# Fitting an antibody to a phycobilisome linker

The surface this antibody covers combines one side of a helix, a stretch of neighbouring strands, and loop residues that include the very start of the chain. It belongs to the allophycocyanin-associated 7.8 kDa core linker polypeptide of the Synechocystis sp. phycobilisome. The binder is an antibody Fv, made of a heavy-chain and a light-chain variable domain. All structures and binding effects described here are model predictions, not experimental findings.

Target sequence: MRMFRITACVPSQTRIRTQRELQNTYFTKLVPYDNSFREQQRIMKMGGKIVKVELATGRPGTNAGLA

Starting design: VH: EVQLVESGGGLVQPGGSLRLSCAASGFTLSDYTMNWVRQAPGKGLEWVGEIISFIVVSTTHYAESVKGRFTISRDDSKNSLYLQMNSLKTEDTAVYYCARGPSRSYSSSSYANYMNPWGQGTTVTVSS VL: DIVMTQTPLSLSVTPGQPASISCKSSQSLLYSSGKTLLNWVLQKPGQSPQRLIYEASKRDSGVPDRFSGSGSGTDFTLKISRVEAEDVGVYYCMQMYDLPTFGQGTKLEIK

Here is the predicted structure of the unmutated complex.
Amino acid sequence: MRMFRITACVPSQTRIRTQRELQNTYFTKLVPYDNSFREQQRIMKMGGKIVKVELATGRPGTNAGLA
Amino acid sequence: EVQLVESGGGLVQPGGSLRLSCAASGFTLSDYTMNWVRQAPGKGLEWVGEIISFIVVSTTHYAESVKGRFTISRDDSKNSLYLQMNSLKTEDTAVYYCARGPSRSYSSSSYANYMNPWGQGTTVTVSS
Amino acid sequence: DIVMTQTPLSLSVTPGQPASISCKSSQSLLYSSGKTLLNWVLQKPGQSPQRLIYEASKRDSGVPDRFSGSGSGTDFTLKISRVEAEDVGVYYCMQMYDLPTFGQGTKLEIK
């Protein structure tokens, strides 16, 4: 199943000394292909912005069966 | 009424470049993942790449055989998909099709659109 | 990458007789929603591919009911209950569980 990494930013609740110095919090989230639209909608509803979406390229390591 | 029409194929020498177009009608192209698929003479179908529409961004993925040489893009104002092919090789000779993928909503019905419809194809010949 | 293996690669059938095409995937195509991300596509001579079956068993609009798809997991079958002359062409299975890949194709001819 294809997994996507969403990189997004949301406005911080923490204010810096002046109102002009607003801070954004950046984060990433790994989502399945069939849930990526819903997750993007959730982020947008929180006032966030989607920065990029990329295919996750992780494989099981040389230690097969660890998951 | 949902339709895809490819164009821009032709004869080109190895190392050359060519740009293919795919015009969509009957649906909004940017609401869907779109695919390019090719078929070499006398051979089967080979997936070339995709452009996935998300809410504010899009992303592309390619088959290893074309990665770094081919670029997929779209123009929403023209409801058209493009395939820019650079550094062409003789093994790129094929009929190129565009095909619709799932809608960006990924709802329970979105997979009903996967690889439907297909365009009529446009022929690319890479030869000395 | 998911490898799709079709058998047979060529099939010659007397008109009115049934035909069956097998497709095997190197891993399960069953998605989290319970859907199976496998399509069957027909390419008639001189034409572009056209989808026949989606989600392993669902016929597209306008596809005759003599075509049926079945299977789950890794083993899939396309059946034609009574082959007609218009059914000639190359049949492909394809998966969209991961980056799309196709089977080698099965050429159907009338005997």

Residues are numbered sequentially along each chain, without an antibody numbering scheme. On the target, the helix presents Ser36, Phe37, Gln40, Gln41 and Met44. The strands supply Phe4, Ile50, Val51, Lys52, Val53 and Leu55, and the loops add Met1, Arg2, Tyr33 and Asp34.

Each mutant is built from the best design so far and compared with it. At first that is the starting design, which cannot be placed on the target with any confidence.

## The heavy-chain loops and CDR-L1

The first mutant pairs heavy-chain F54T in CDR-H2 with heavy-chain Y106L in CDR-H3, and its predicted binding looks just as poor as the start's. Two aromatic rings give way to a small polar side chain and a branched aliphatic one. Neither design has a reliable pose, so there are no contacts to compare, and the start is retained.

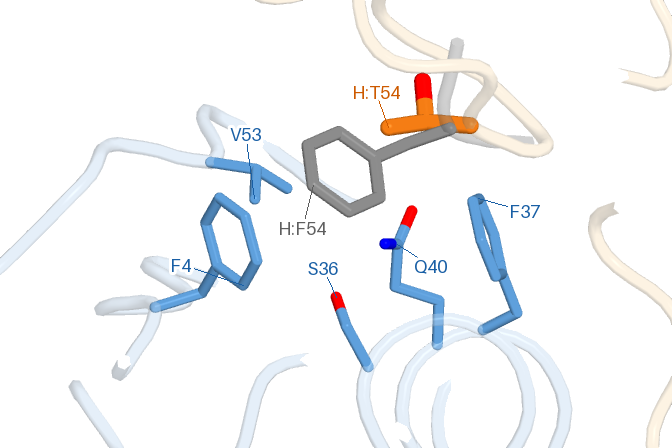
Heavy-chain F54T near target Phe4, Ser36, Phe37, Gln40 and Val53, with the old side chain in gray, the new one in orange and target residues in blue. Throughout, dashed lines are the polar contacts of just the one model drawn; the text counts only contacts that most of the models share.

Heavy-chain S105Y keeps predicted binding at the same poor level. Tyrosine offers much more surface than serine at this CDR-H3 position, but the antibody still finds no definite place on the target. The mutation is dropped.

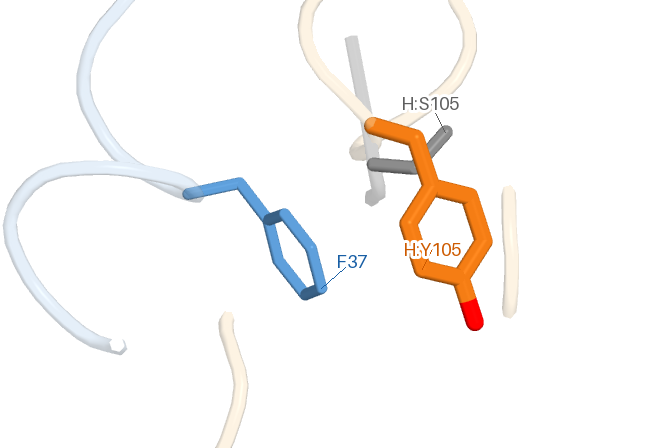
Heavy-chain S105Y with target Phe37.

When you put light-chain Y31S into the binder, predicted affinity stays about where it was. The mutation removes a ring from CDR-L1 while keeping a hydroxyl group. The pose remains uncertain, and the start is still the best design so far.

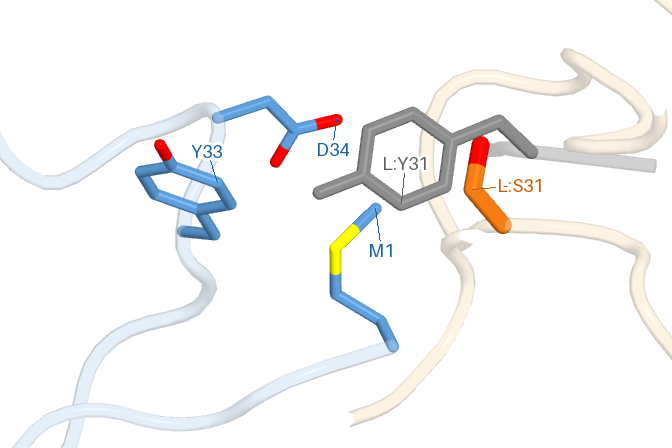
Light-chain Y31S with target Met1, Tyr33 and Asp34.

Under heavy-chain T59Y, the modelled interface is neither stronger nor weaker. A long aromatic side chain replaces a short, branched one in CDR-H2, yet no trustworthy contacts emerge. Threonine stays.

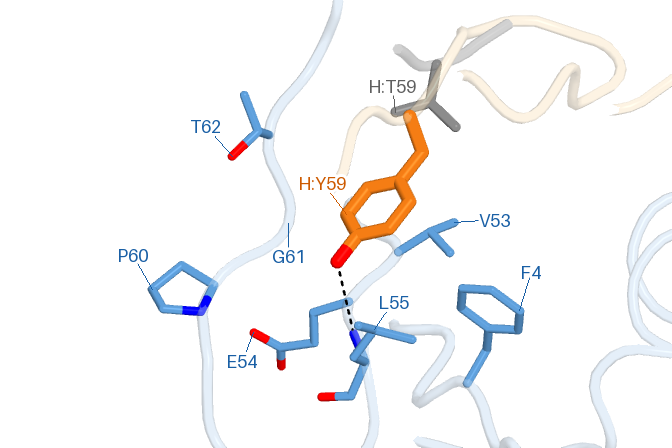
Heavy-chain T59Y with target residues including Phe4, Val53, Glu54 and Leu55.

With heavy-chain V57M in place, the antibody is expected to bind as poorly as before. Methionine gives CDR-H2 a longer, more flexible hydrophobic side chain, but the docking remains unresolved, and the mutation is set aside.

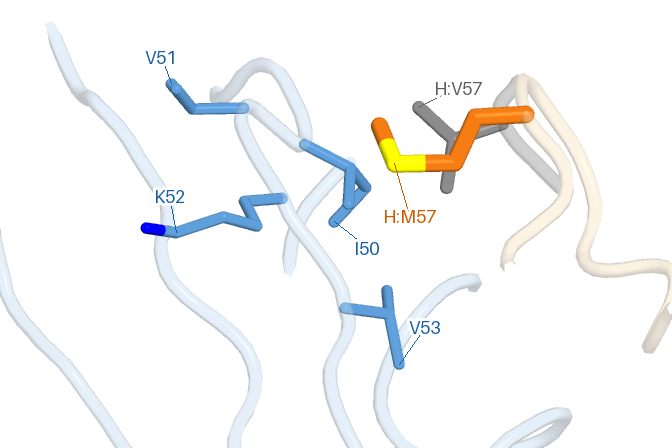
Heavy-chain V57M with target Ile50, Val51, Lys52 and Val53.

Checked computationally, heavy-chain F54S together with heavy-chain S105D looks like a wash. CDR-H2 loses a hydrophobic ring and CDR-H3 gains a negative charge. This more polar surface is no easier to place on the target, so neither mutation is kept.

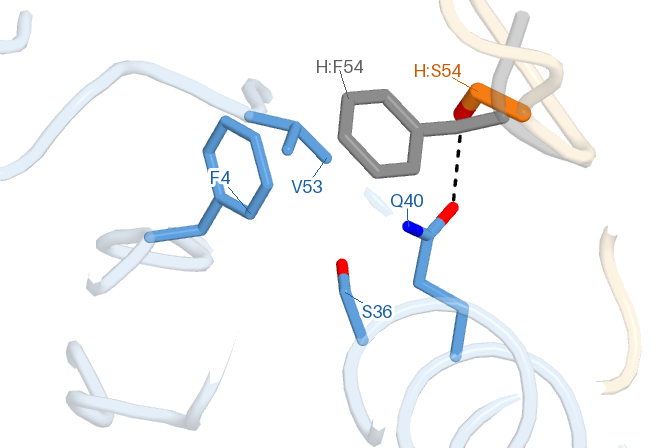
Heavy-chain F54S with target Phe4, Ser36, Gln40 and Val53.

## The light chain and the target's N-terminus

Here light-chain Y31S and Y97L together raise predicted binding by a large margin. The antibody now takes up a defined pose. In CDR-L3, light-chain Leu97 rests against target Met1, and its backbone forms a hydrogen bond with the backbone of target Arg2. Light-chain Ser31 only grazes target Met1.

Leucine is a natural hydrophobic partner for methionine, although the backbone bond requires no particular side chain. Since Y31S alone makes little difference, adding Y97L is what tips the balance in this background. Whether it would do so without Y31S is untested. Both mutations go forward in the new best design so far.

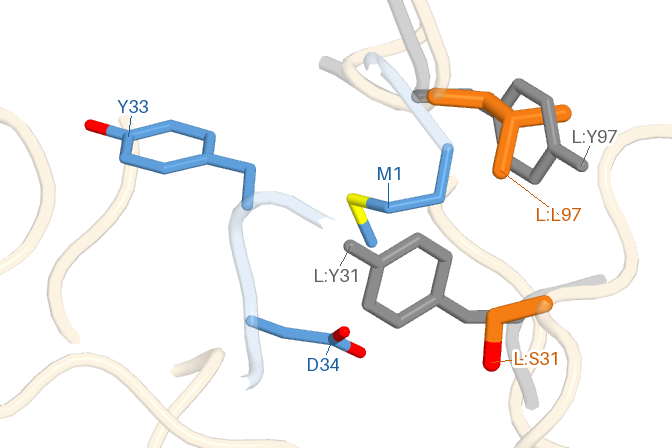
Light-chain Y31S and Y97L with target Met1, Tyr33 and Asp34.

## Around the target's helix

When you put heavy-chain V56G into this design, predicted affinity roughly holds. The valine lies against target Ile50, whereas glycine makes no lasting contact.

Its CDR-H2 neighbours adjust. Heavy-chain Ile52 and Phe54 leave target Tyr33 for target Phe37, and Phe54 also picks up target Ile50. Heavy-chain Thr33 loses its hydrogen bond to target Tyr33. The new packing may offset these losses, but with no clear gain, valine stays.

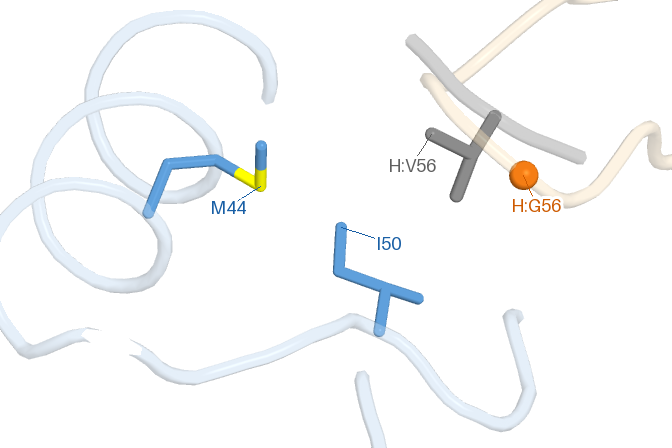
Heavy-chain V56G with target Met44 and Ile50.

Under heavy-chain S105Y, now tried alongside the altered light chain, the predicted interface becomes far weaker. The serine sits against target Phe37 on the helix, and with tyrosine the antibody no longer has a dependable pose. A likely reading is that the space is too tight for a ring. The same mutation in the starting design had no defined interface to disrupt, which may be why it made no difference there. Serine is retained.

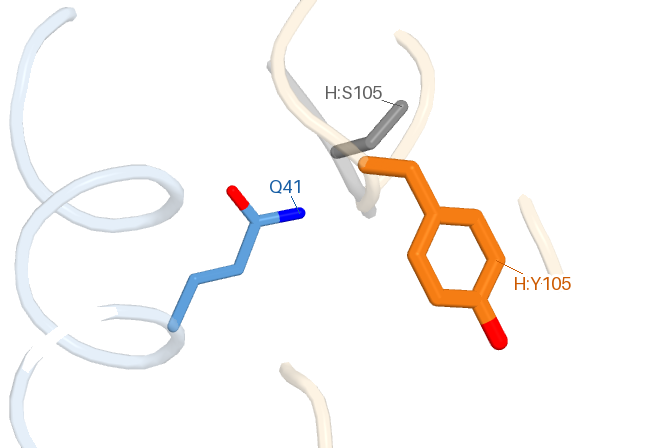
Heavy-chain S105Y with target Gln41, with the previous binder superimposed on the new pose.

## The loop at target Tyr33 and Asp34

With heavy-chain T33S in CDR-H1, the antibody is predicted to bind better. Threonine forms a hydrogen bond with target Tyr33, while serine only brushes that residue, so the contacts do not explain the gain. Removing a methyl group might give nearby side chains room to settle, but that is conjecture. This mutant becomes the best design so far.

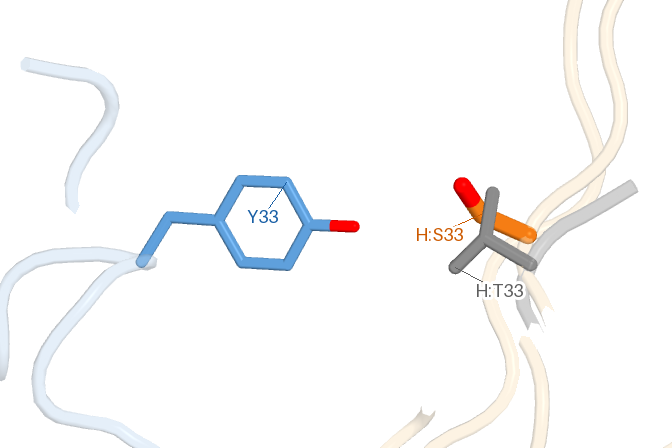
Heavy-chain T33S with target Tyr33.

In the computed comparison, heavy-chain Y111G looks like a downgrade. This CDR-H3 tyrosine lies against target Met1 and Asp34 and forms a hydrogen bond with the aspartate. A ring tipped with a hydroxyl suits a spot that is partly greasy and partly charged, and glycine keeps no steady hold on it.

Other residues fill in: heavy-chain Tyr106 and light-chain Ser31 move against target Met1, and light-chain Ser33 hydrogen-bonds to target Asp34. These contacts apparently fall short, and glycine may also loosen the loop. Tyrosine stays.

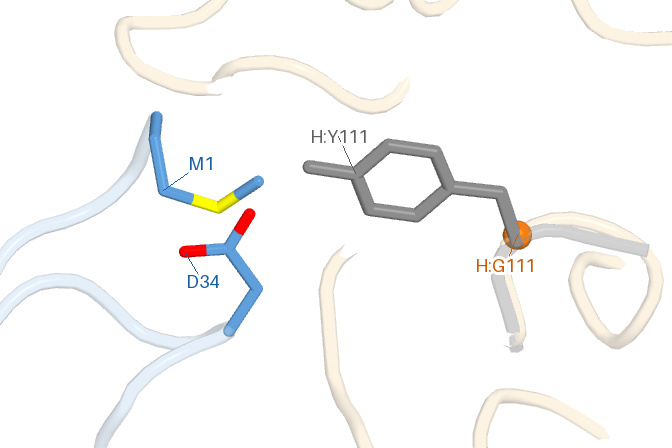
Heavy-chain Y111G with target Met1 and Asp34.

## CDR-H2 between strands and helix

Here heavy-chain F54Y sharply lowers predicted binding. The phenylalanine nestles among target Phe4, Tyr33, Ser36, Gln40 and Val53, spanning strand, loop and helix. Tyrosine adds only a hydroxyl, yet the antibody can no longer be placed reliably. In such an enclosed spot, that group may lack either room or a hydrogen-bonding partner. The mutation is discarded.

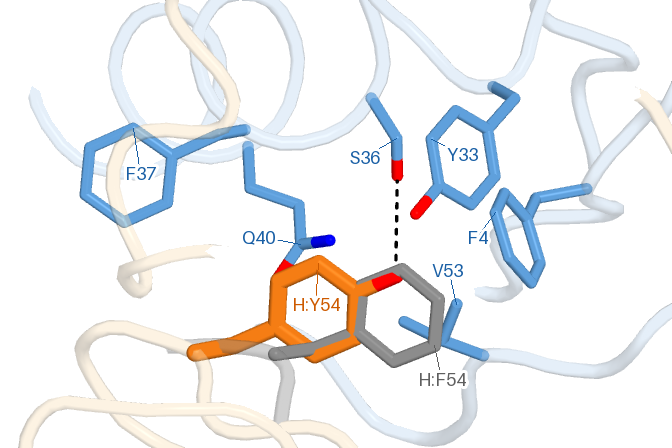
Heavy-chain F54Y with target Phe4, Tyr33, Ser36, Phe37, Gln40 and Val53.

When you put heavy-chain E50W into the binder, predicted affinity falls steeply. The glutamate forms a salt bridge with target Arg2, and the tryptophan mutant has no convincing pose. Tryptophan both removes the negative charge and adds considerable bulk, so either could be responsible. Glutamate is kept.

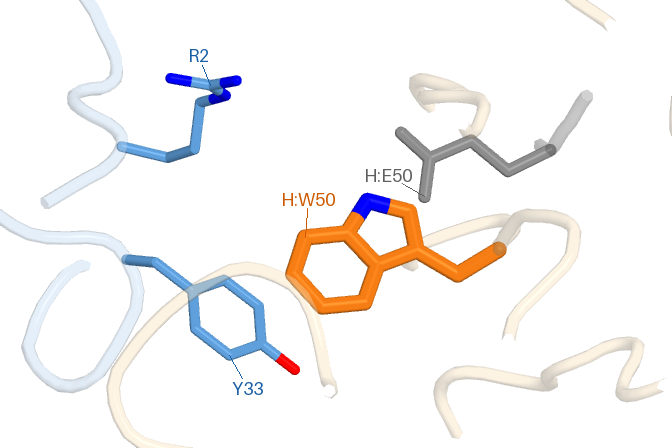
Heavy-chain E50W with target Arg2 and Tyr33.

Under heavy-chain I52W combined with heavy-chain F54Y, the modelled interface becomes much weaker. Heavy-chain Ile52 normally touches target Phe4 and Tyr33, sharing those rings with heavy-chain Phe54. Enlarging both side chains leaves the pose uncertain, perhaps through crowding. Because F54Y is already very damaging alone, this mutant says little about tryptophan at position 52. Neither mutation goes forward.

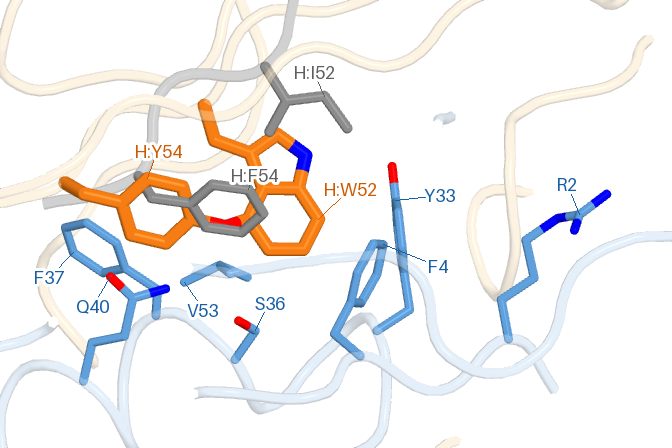
Heavy-chain I52W and F54Y with target residues including Arg2, Phe4, Tyr33, Gln40 and Val53.

## CDR-L3 at target Met1

With light-chain L97Y restoring the original tyrosine, the antibody is expected to bind about the same. Like leucine, tyrosine lies against target Met1 and keeps the backbone hydrogen bond to target Arg2. It also forms a hydrogen bond with the backbone of Met1.

Elsewhere, heavy-chain Val56 shifts from target Ile50 to Met44, heavy-chain Tyr114 meets target Tyr33, and light-chain Leu37 reaches target Met1. Heavy-chain Phe54 loses touch with target Ser36.

Leucine stays, but its earlier benefit evidently depends on context. This mutant differs from the lone light-chain Y31S mutant only by heavy-chain T33S, which suggests that more than one route leads to a defined pose.

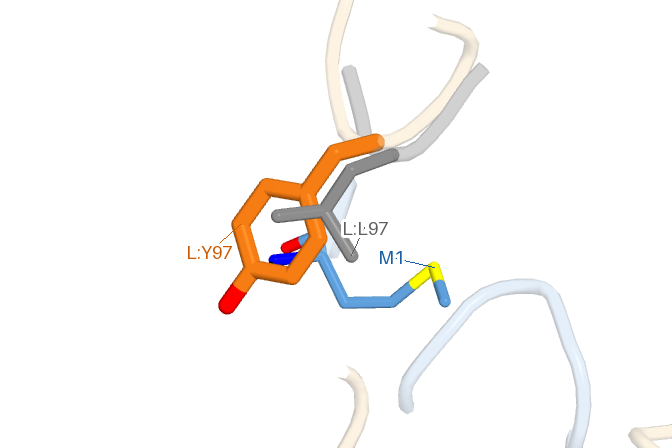
Light-chain L97Y with target Met1.

## The heavy chain at the helix and at target Arg2

Checked computationally, heavy-chain I55T looks like a major downgrade. This CDR-H2 isoleucine covers target Phe37, Gln40 and Met44 along one face of the helix, with a backbone hydrogen bond to Gln40. Threonine is also branched, but it is shorter and polar, and the mutant has no secure placement. The helix face probably needs the larger hydrophobic surface, and isoleucine is retained.

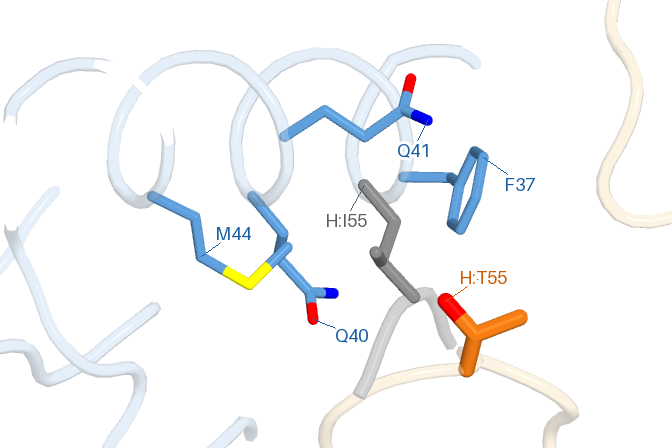
Heavy-chain I55T with target Phe37, Gln40, Gln41 and Met44.

Here heavy-chain Y114Q slightly raises predicted binding. The tyrosine's hydrogen bond to target Arg2 disappears, and glutamine makes no persistent contact of its own. Elsewhere in CDR-H3, however, heavy-chain Ser108 gains a backbone-to-backbone hydrogen bond with target Asp34. The small benefit may therefore come from how the loop sits. The mutation is kept.

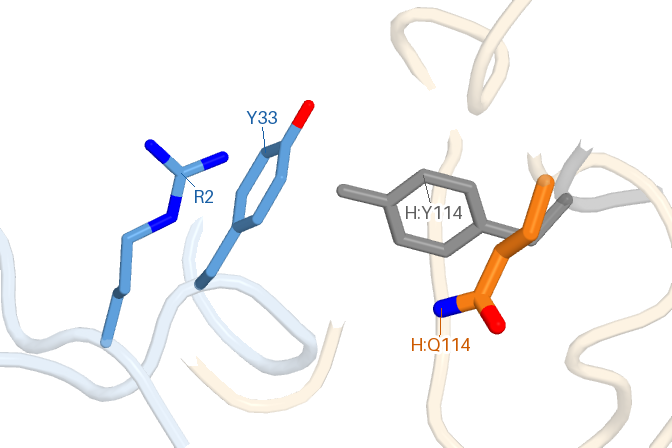
Heavy-chain Y114Q with target Arg2 and Tyr33.

## The whole interface

The best design overall carries heavy-chain T33S and Y114Q with light-chain Y31S and Y97L. It is predicted to bind far better than the start, although confidence in its modelled interface is only moderate.

Final design: VH: EVQLVESGGGLVQPGGSLRLSCAASGFTLSDYSMNWVRQAPGKGLEWVGEIISFIVVSTTHYAESVKGRFTISRDDSKNSLYLQMNSLKTEDTAVYYCARGPSRSYSSSSYANQMNPWGQGTTVTVSS VL: DIVMTQTPLSLSVTPGQPASISCKSSQSLLSSSGKTLLNWVLQKPGQSPQRLIYEASKRDSGVPDRFSGSGSGTDFTLKISRVEAEDVGVYYCMQMLDLPTFGQGTKLEIK

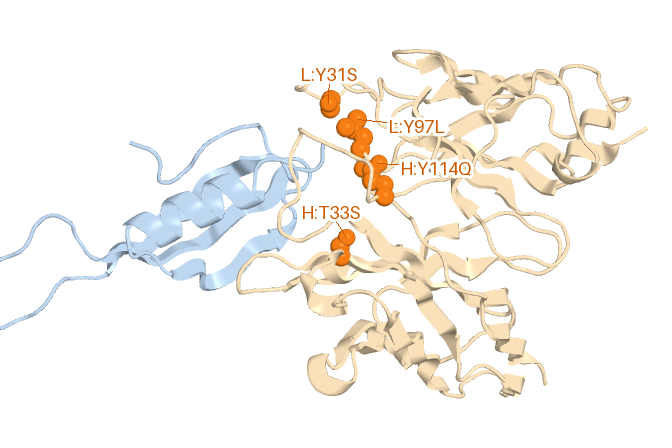
The final complex, with the target in pale blue, the binder in pale orange and the side chains that differ from the start as orange spheres.

Against the target's helix and strands, the predictions favor a closely fitted, hydrophobic CDR-H2. That means phenylalanine at heavy-chain position 54, between target Phe4, Tyr33 and Val53, and isoleucine at position 55, against target Phe37 and Met44. Heavy-chain Ile52, Val56 and Val57 extend this patch, as does framework His61, though Val56 can be lost at little predicted cost.

At the target's loops, the predictions favor matching polar chemistry: an acidic heavy-chain Glu50 for target Arg2, and the ring and hydroxyl of heavy-chain Tyr111 for target Met1 and Asp34. Light-chain position 97 supplies packing against target Met1 and a backbone bond to target Arg2, and either leucine or tyrosine serves once heavy-chain Ser33 is present. Small serines are favored at heavy-chain positions 33 and 105, and glutamine has a slight edge over tyrosine at heavy-chain position 114.

The changes to avoid, according to the predictions, all lie in the heavy chain: a hydroxyl added to Phe54, a shorter polar residue for Ile55, a large ring in place of Glu50 or Ser105, and removal of the Tyr111 side chain.